The starting design is a 121-residue nanobody, modelled against a bacterial target, Protein NO VEIN C-terminal domain-containing protein.

Starting binder: QVQLVESGGALVQPGGSLRLSCAASGFTSDDYQVRWYRQAPGKEREWVAGIIRFINYTSYEDSVKGRFTISRDDARNTVYLQMNSLKPEDTAVYYCAKIEYFPGLGSIEYWGQGTQVTVSS

Target: MEEAMRYERKRGWIPEDVSAEDRGFDILSRHPESGTVRFIEVKGRAGVGPVALTSNEYKTAERLRTDYWLYAVFDCATTPRLLPLQDPVRLSWEPIVQIEHYRIEPQQLGGGT

The predicted pose of the binder on its target:
Amino acid sequence: MEEAMRYERKRGWIPEDVSAEDRGFDILSRHPESGTVRFIEVKGRAGVGPVALTSNEYKTAERLRTDYWLYAVFDCATTPRLLPLQDPVRLSWEPIVQIEHYRIEPQQLGGGT
Amino acid sequence: QVQLVESGGALVQPGGSLRLSCAASGFTSDDYQVRWYRQAPGKEREWVAGIIRFINYTSYEDSVKGRFTISRDDARNTVYLQMNSLKPEDTAVYYCAKIEYFPGLGSIEYWGQGTQVTVSS
């Protein structure tokens, strides 16, 4: 979070932490002269590795496209390296499927005749 | 296609009030933002205020905070700019720009033609 906020201020933009709102991104950053905004999701890792988006984050990125940014921050605990990625849904993502439950229809429970 | 039409610009005295409208026609999205801009003669266009509808977030340029308020009427596809305590330096052509988001299609930016606001004694 702090690295991304610092990065935006260094670029001359006005970032705001909105992560408590559960909107599918963490930072709303506005350019002070143009009023243009970036909707930024921040993902941090201690080292280099896979980056995941939740379903809500992915759907939000699909909605906002070029206005949505993924800021991947690697090596967070030592020498942070920020990779800004515009429109991340243009990249090759794999869905992670989780089994919530199994269902059986009532006719499958019948004793047969 | 969306078409935007600004209206409500007028000549007013200092201290007066105006309400500008940015009305959209055609196919529209619930996922949008609107930005108001203004351009005085011989000056660059500047951002004045904005609303991001789908997170209900408004923002204002410092010189208009407390005097200008954005509101919306979704039934009429219209965004308003209420301008109170008008000053001569608010004199400009006011433009609205609307950015609409369409799932799977990306975003489209539309501009209106502008409406003239003149604040003069």

Numbering runs sequentially along each chain, not by an antibody scheme. The binder's CDR2 lies across a largely hydrophobic patch formed by target F25, L28, V37, F39 and L64. CDR1 and CDR3 meet the target helix around R63, while framework W47 rests by the target loop containing E33 and S34. All structures and binding outcomes here are computed, not measured. Each design is compared with the best so far, called the reference.

Do I to W at position 55 and G to Q at position 106 make a better binder? In CDR2, I55 rests against target R23 and F25, while G106 in CDR3 grazes target R65.

No, the predicted binder is poorer, and the reference stays. W55 adds target F39, and Q106 brushes target R65, T66 and D87. The contacts do not explain the decline.

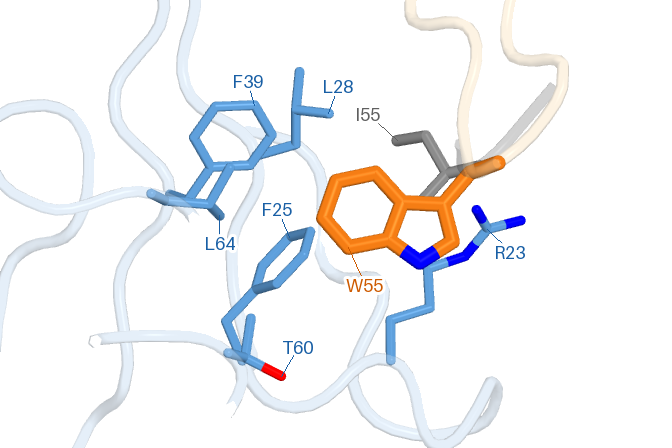
I to W at position 55 beside target R23, F25 and F39, with the old side chain gray, the new one orange and target residues blue. Throughout, dashed lines are the polar contacts of just the one model drawn; the text follows the consensus of the predictions, so the two can differ.

How would R to H at position 35, F to I at position 54 and Y to H at position 57 change engagement? R35 in CDR1 hydrogen-bonds to the backbone of target G35. In CDR2, F54 contacts target F39 and L64, and Y57 lies on target L28 and hydrogen-bonds to E16.

Modelled engagement weakens greatly, and no reliable pose emerges. Shrinking two aromatic side chains may uncover the hydrophobic patch, though no single mutation can be blamed.

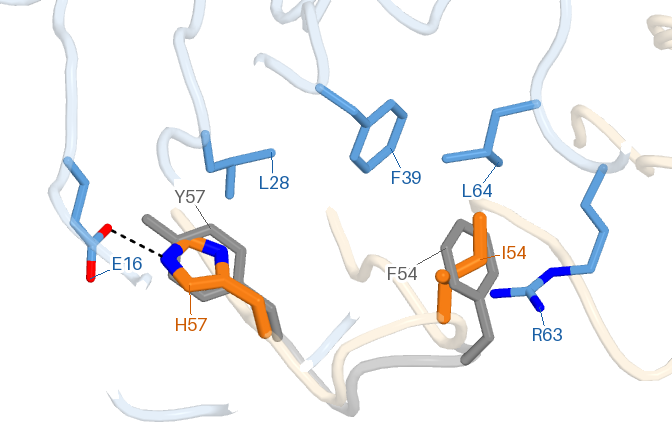
Y to H at position 57 and F to I at position 54, with target E16, L28, F39 and L64.

Does binding rise after R to Q at position 35 and G to V at position 104? R35 bonds to the target backbone at G35, and G104 in CDR3 just reaches target E62.

No, predicted binding falls sharply, and the binder cannot be placed with confidence. Glutamine may lack arginine's reach, or valine may restrict a loop that needs glycine's flexibility.

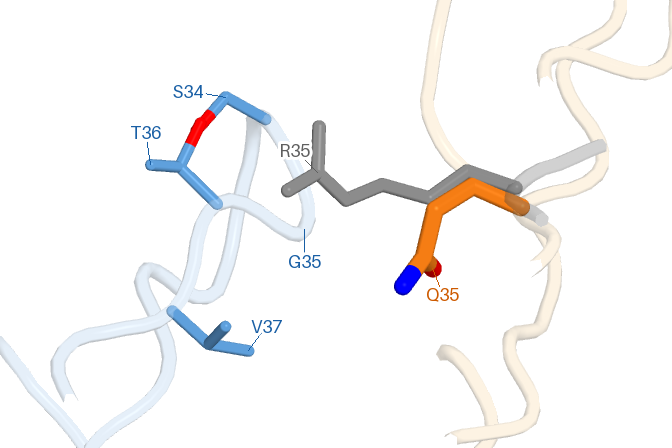
R to Q at position 35, with target S34, G35, T36 and V37.

What is the outcome of D to Y at position 31, Y to F at position 101 and G to R at position 104? D31 in CDR1 forms a salt bridge with target R63. Y101 in CDR3 contacts target R63 and L64 and hydrogen-bonds to D67, while G104 grazes target E62.

Binding is predicted to be impaired. Y31 trades the salt bridge for a hydrogen bond, F101 loses the bond to target D67, and R104 finds no steady partner. The missing hydroxyl at 101 is one plausible cost.

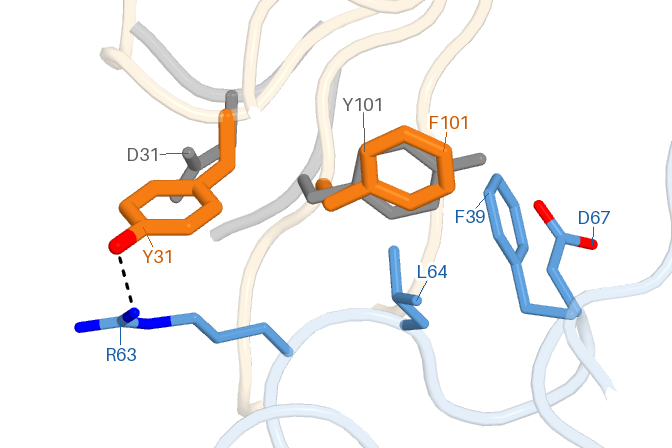
Y to F at position 101 and D to Y at position 31, with target R63, L64 and D67.

Is a design with Y to L at position 57 and S to R at position 59 better than the reference? Y57 touches target E16 and L28, and S59, also in CDR2, sits against target R30.

No, it is computed to be poorer, with an uncertain pose. Leucine cannot keep the hydrogen bond to target E16, and a new arginine might repel target R30.

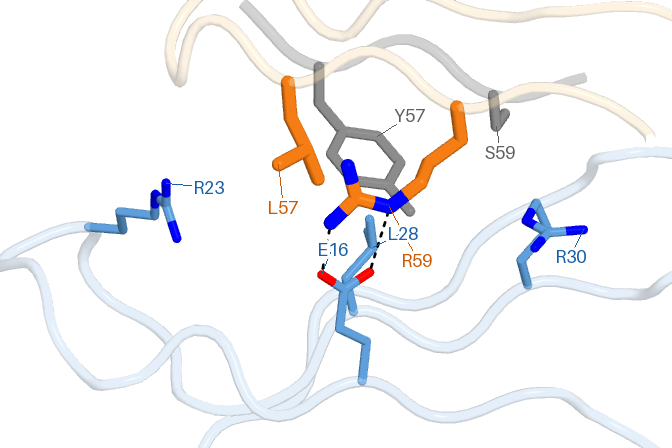
Y to L at position 57 and S to R at position 59, with target E16, L28 and R30.

What would D to H at position 31 and I to M at position 52 do to engagement? D31 pairs with target R63, and I52 in CDR2 nestles among target L28, V37 and F39.

They weaken predicted engagement. M52 keeps the same partners and binder R35 gains target T36, but H31 touches target R63 without a salt bridge. Histidine may offer too little in exchange, or flexible methionine may fit less well.

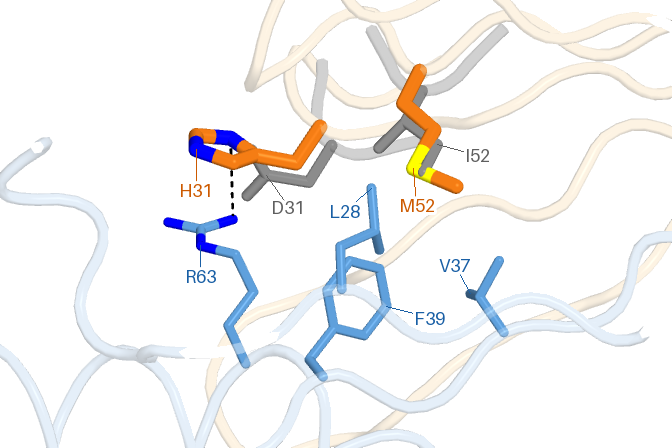
I to M at position 52 and D to H at position 31, with target L28, V37, F39 and R63.

Does binding increase with D to M at position 31 and F to Y at position 102? D31 has its salt bridge to target R63, whereas F102 in CDR3 has no steady contact.

Yes, predicted binding rises, and this design becomes the reference. M31 lies against target R63 and L64, and Y102 grazes R63. Binder S29 gains a hydrogen bond and D30 a salt bridge to that arginine, so methionine may add nonpolar contact while its neighbours take over the polar work. Elsewhere, F54 gains target F25, I52 loses target V37, and W47 loses its backbone bond to target E33.

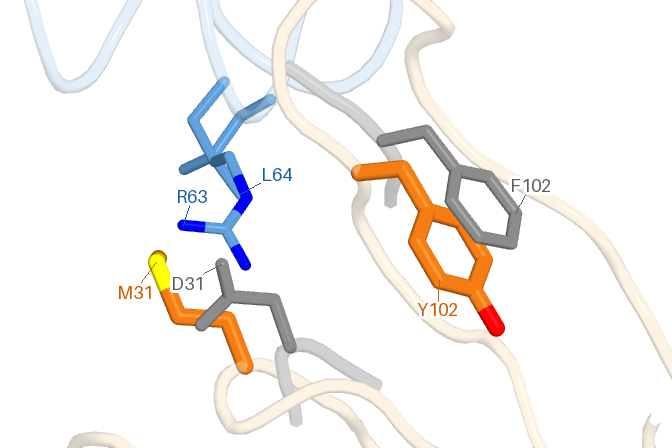
D to M at position 31 and F to Y at position 102, with target R63 and L64.

How does binding fare with Q to V at position 33 and P to E at position 103? Q33 in CDR1 lightly touches target V37, F39 and D67, and P103 in CDR3 leans on target R63.

It is severely impaired in the prediction, which gives no dependable pose. Glutamate may be unwelcome near target E62, although losing the polar Q33 could also matter.

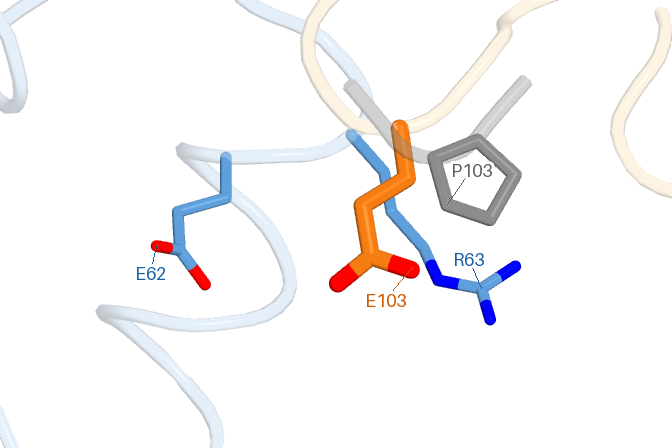
P to E at position 103, with target E62 and R63.

Do Y to W at position 32 and L to I at position 105 give a better binder? Neither Y32 in CDR1 nor L105 in CDR3 touches the target consistently.

Yes, it is predicted to be better, and both mutations join the reference. W32 still has no steady contact, and I105 only brushes target R65. Binder W47 gains contact with target E33, while Y37 loses its hydrogen bond to target S34. These shifts do not clearly explain the gain, which might come from loop shape.

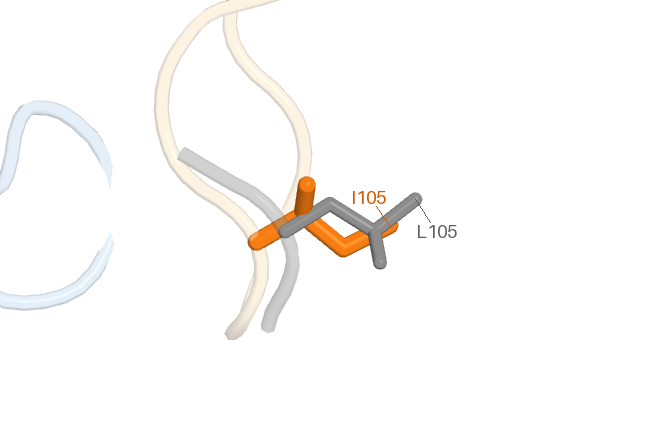
L to I at position 105, with no target residue close enough to be drawn.

How would engagement respond to Y to K at position 101 and P to Q at position 103? Y101 lies on target L64 and hydrogen-bonds to D67 and, through its backbone, R63. P103 also contacts target R63.

Computed engagement is much weaker. K101 makes a salt bridge with target D67 and bonds to the backbone of L64, but Q103 has no steady partner, and binder S29 and M31 let go of target R63. The charge pair, even with new hydrogen bonds elsewhere, apparently cannot replace the lost packing on the helix.

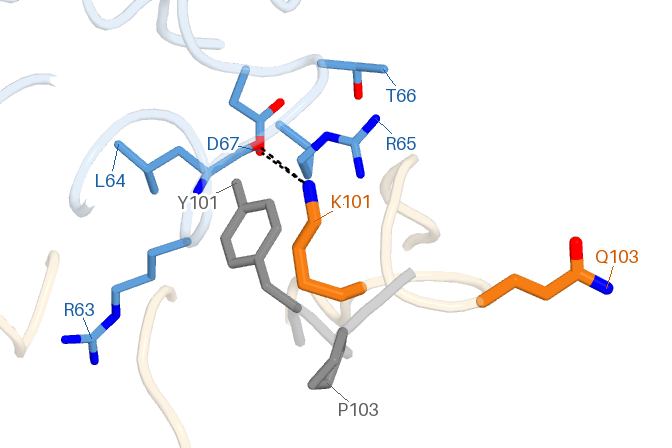
Y to K at position 101 and P to Q at position 103, with target R63, L64 and D67 and the old binder laid onto the new pose.

Does binding rise after R to N at position 53, I to L at position 99 and P to S at position 103? R53 in CDR2 and I99 in CDR3 lack steady contacts, while P103 rests on target R63.

Yes, modelled binding rises, and all three mutations are carried forward. N53 has no lasting contact, L99 grazes target D67, and S103 skims target E62 and R63. Binder I52 loses target L28, but G104 gains a backbone-to-backbone hydrogen bond with target E62. A small serine may let the loop settle against the helix, though its effect is not isolated.

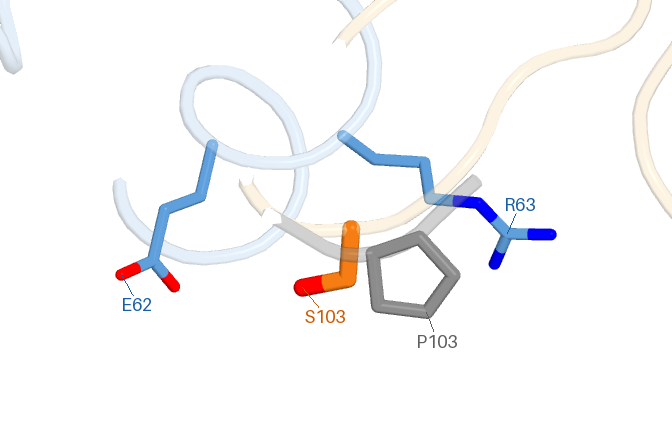
P to S at position 103, with target E62 and R63.

What follows from F to S at position 54 and Y to K at position 57? F54 contacts target F25, F39 and L64, and its backbone bonds to target R23. Y57 lies across target E16, L28 and R30, now hydrogen-bonding to R30.

Predicted binding is greatly impaired, with no trustworthy pose. Replacing both rings with polar side chains probably strips away much of the hydrophobic contact.

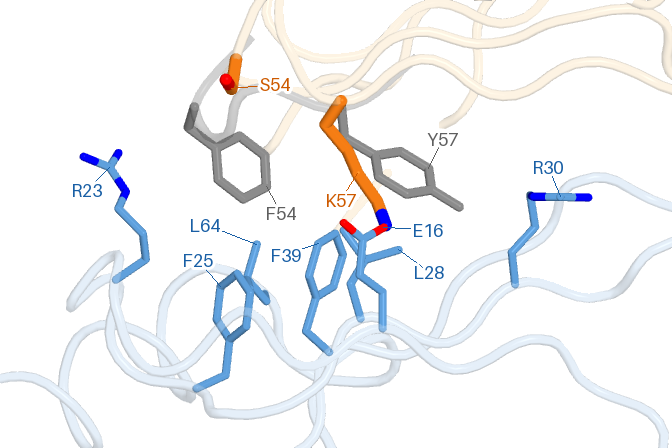
Y to K at position 57 and F to S at position 54, laid onto the reference pose, with target E16, F25, L28, R30 and F39.

Is the binder better with M to Y at position 31 and Y to F at position 102? M31 contacts target R63 and L64, and Y102 grazes target E62 and R63.

No, the two are predicted to be about on par, so the reference stays. Y31 touches only target R63, and F102 keeps the same light contacts. Binder S29, D30 and Y101 lose their polar bonds to R63, while Y101 gains packing against it. Aromatic contact with this target arginine may offset the lost bonds.

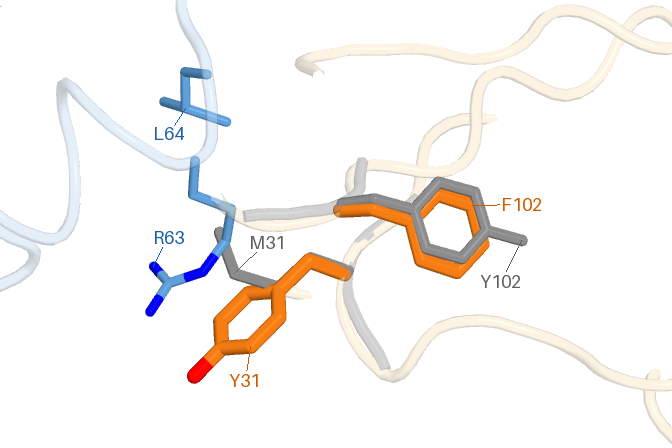
M to Y at position 31 and Y to F at position 102, with target R63 and L64.

How would I to Q at position 55 and L to A at position 99 alter engagement? I55 now sits among target V18, E21, R23, F25 and L28, while L99 just reaches target D67.

They greatly weaken modelled engagement. Q55 retains only target R23, A99 has no steady contact, and binder F54 loses target F39 and L64. Polar glutamine probably suits this patch poorly, and alanine may give CDR3 less support.

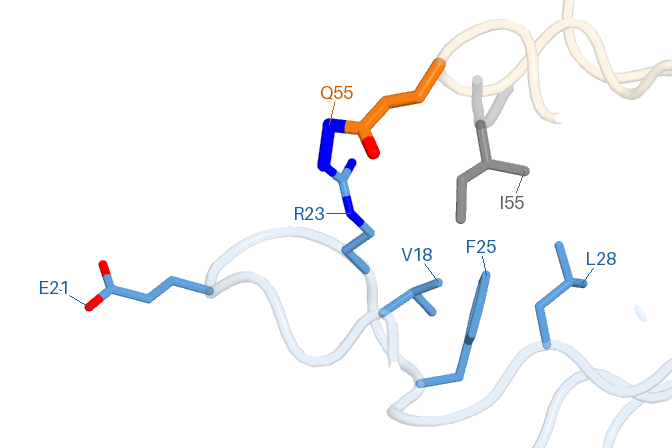
I to Q at position 55, with target V18, E21, R23, F25 and L28.

Does binding go up with I to N at position 52, F to P at position 54 and S to E at position 103? I52 and F54 share target F39, F54 also meets target R23, F25 and L64, and S103 skims target E62 and R63.

No, predicted binding falls steeply, leaving the pose unresolved. Lost hydrophobic packing is a likely cause. Proline also constrains the backbone, and glutamate again brings a negative charge near target E62.

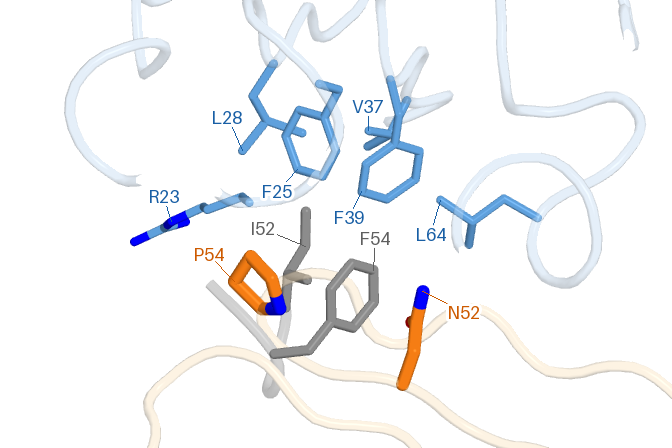
F to P at position 54 and I to N at position 52, with target R23, F25, F39 and L64.

What is the result of F to L at position 54 and G to D at position 104? F54 spans target F25, F39 and L64, and the backbone of G104 hydrogen-bonds to target E62 and R65.

Computed binding is heavily impaired. L54 holds target R23 and F25 but misses F39 and L64, and D104 loses both backbone bonds. Leucine may be too small to span the patch, and aspartate may distort the loop or repel target E62.

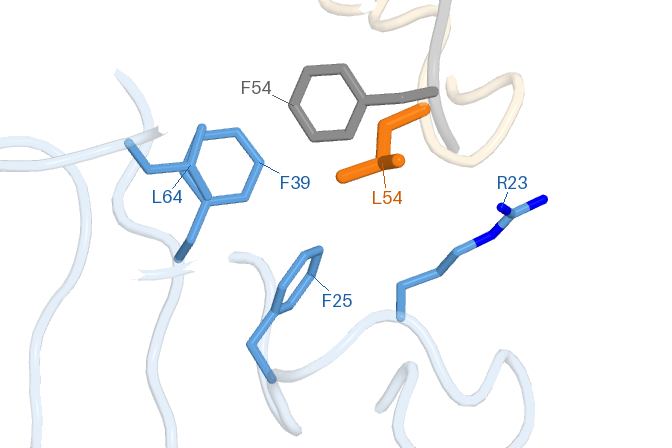
F to L at position 54, with target R23, F25, F39 and L64.

Do I to V at position 52 and Y to N at position 102 make a better binder? I52 rests on target F39, and Y102 lightly touches target E62 and R63.

No, the binder is expected to be poorer. V52 still contacts target F39, and N102 grazes target R63. The contacts change too little to explain this, though both side chains are smaller.

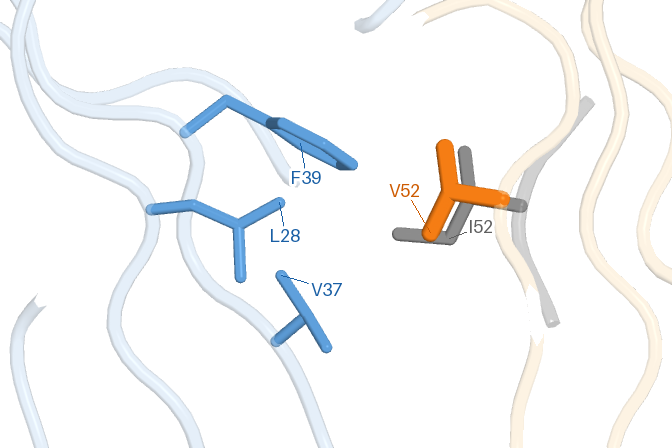
I to V at position 52, with target L28, V37 and F39.

The best design overall is the standing reference, which carries M31, W32, N53, L99, Y102, S103 and I105. It is predicted to bind far better than the start, with a confidently modelled interface.

Final binder: QVQLVESGGALVQPGGSLRLSCAASGFTSDMWQVRWYRQAPGKEREWVAGIINFINYTSYEDSVKGRFTISRDDARNTVYLQMNSLKPEDTAVYYCAKLEYYSGIGSIEYWGQGTQVTVSS

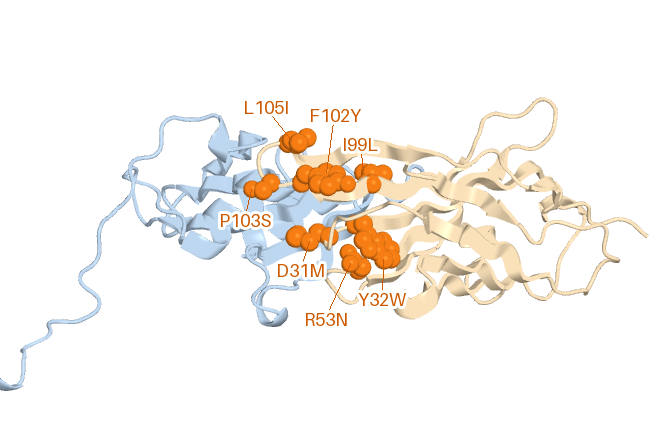
The whole final complex, with the target pale blue, the binder pale orange and side chains that differ from the start as orange spheres.

The predictions favor a hydrophobic CDR2: isoleucine at 52 against target F39, phenylalanine at 54 spanning target F25, F39 and L64, isoleucine at 55 by target V18 and L28, and tyrosine at 57 for both packing and hydrogen bonding. Binder R35 and W47 hold the region around target G35.

At the target helix, they favor methionine or perhaps tyrosine at binder position 31 against target R63, and tyrosine at 101 bonding to target D67. Serine at 103 and glycine at 104 appear to let the backbone meet target E62 and R65.

Because mutations come in groups, each preference remains an inference. The predictions argue against smaller or more polar replacements at CDR2's hydrophobic positions, tryptophan at 55, replacing R35 or Y101, glutamate at 103, and anything larger than glycine at 104.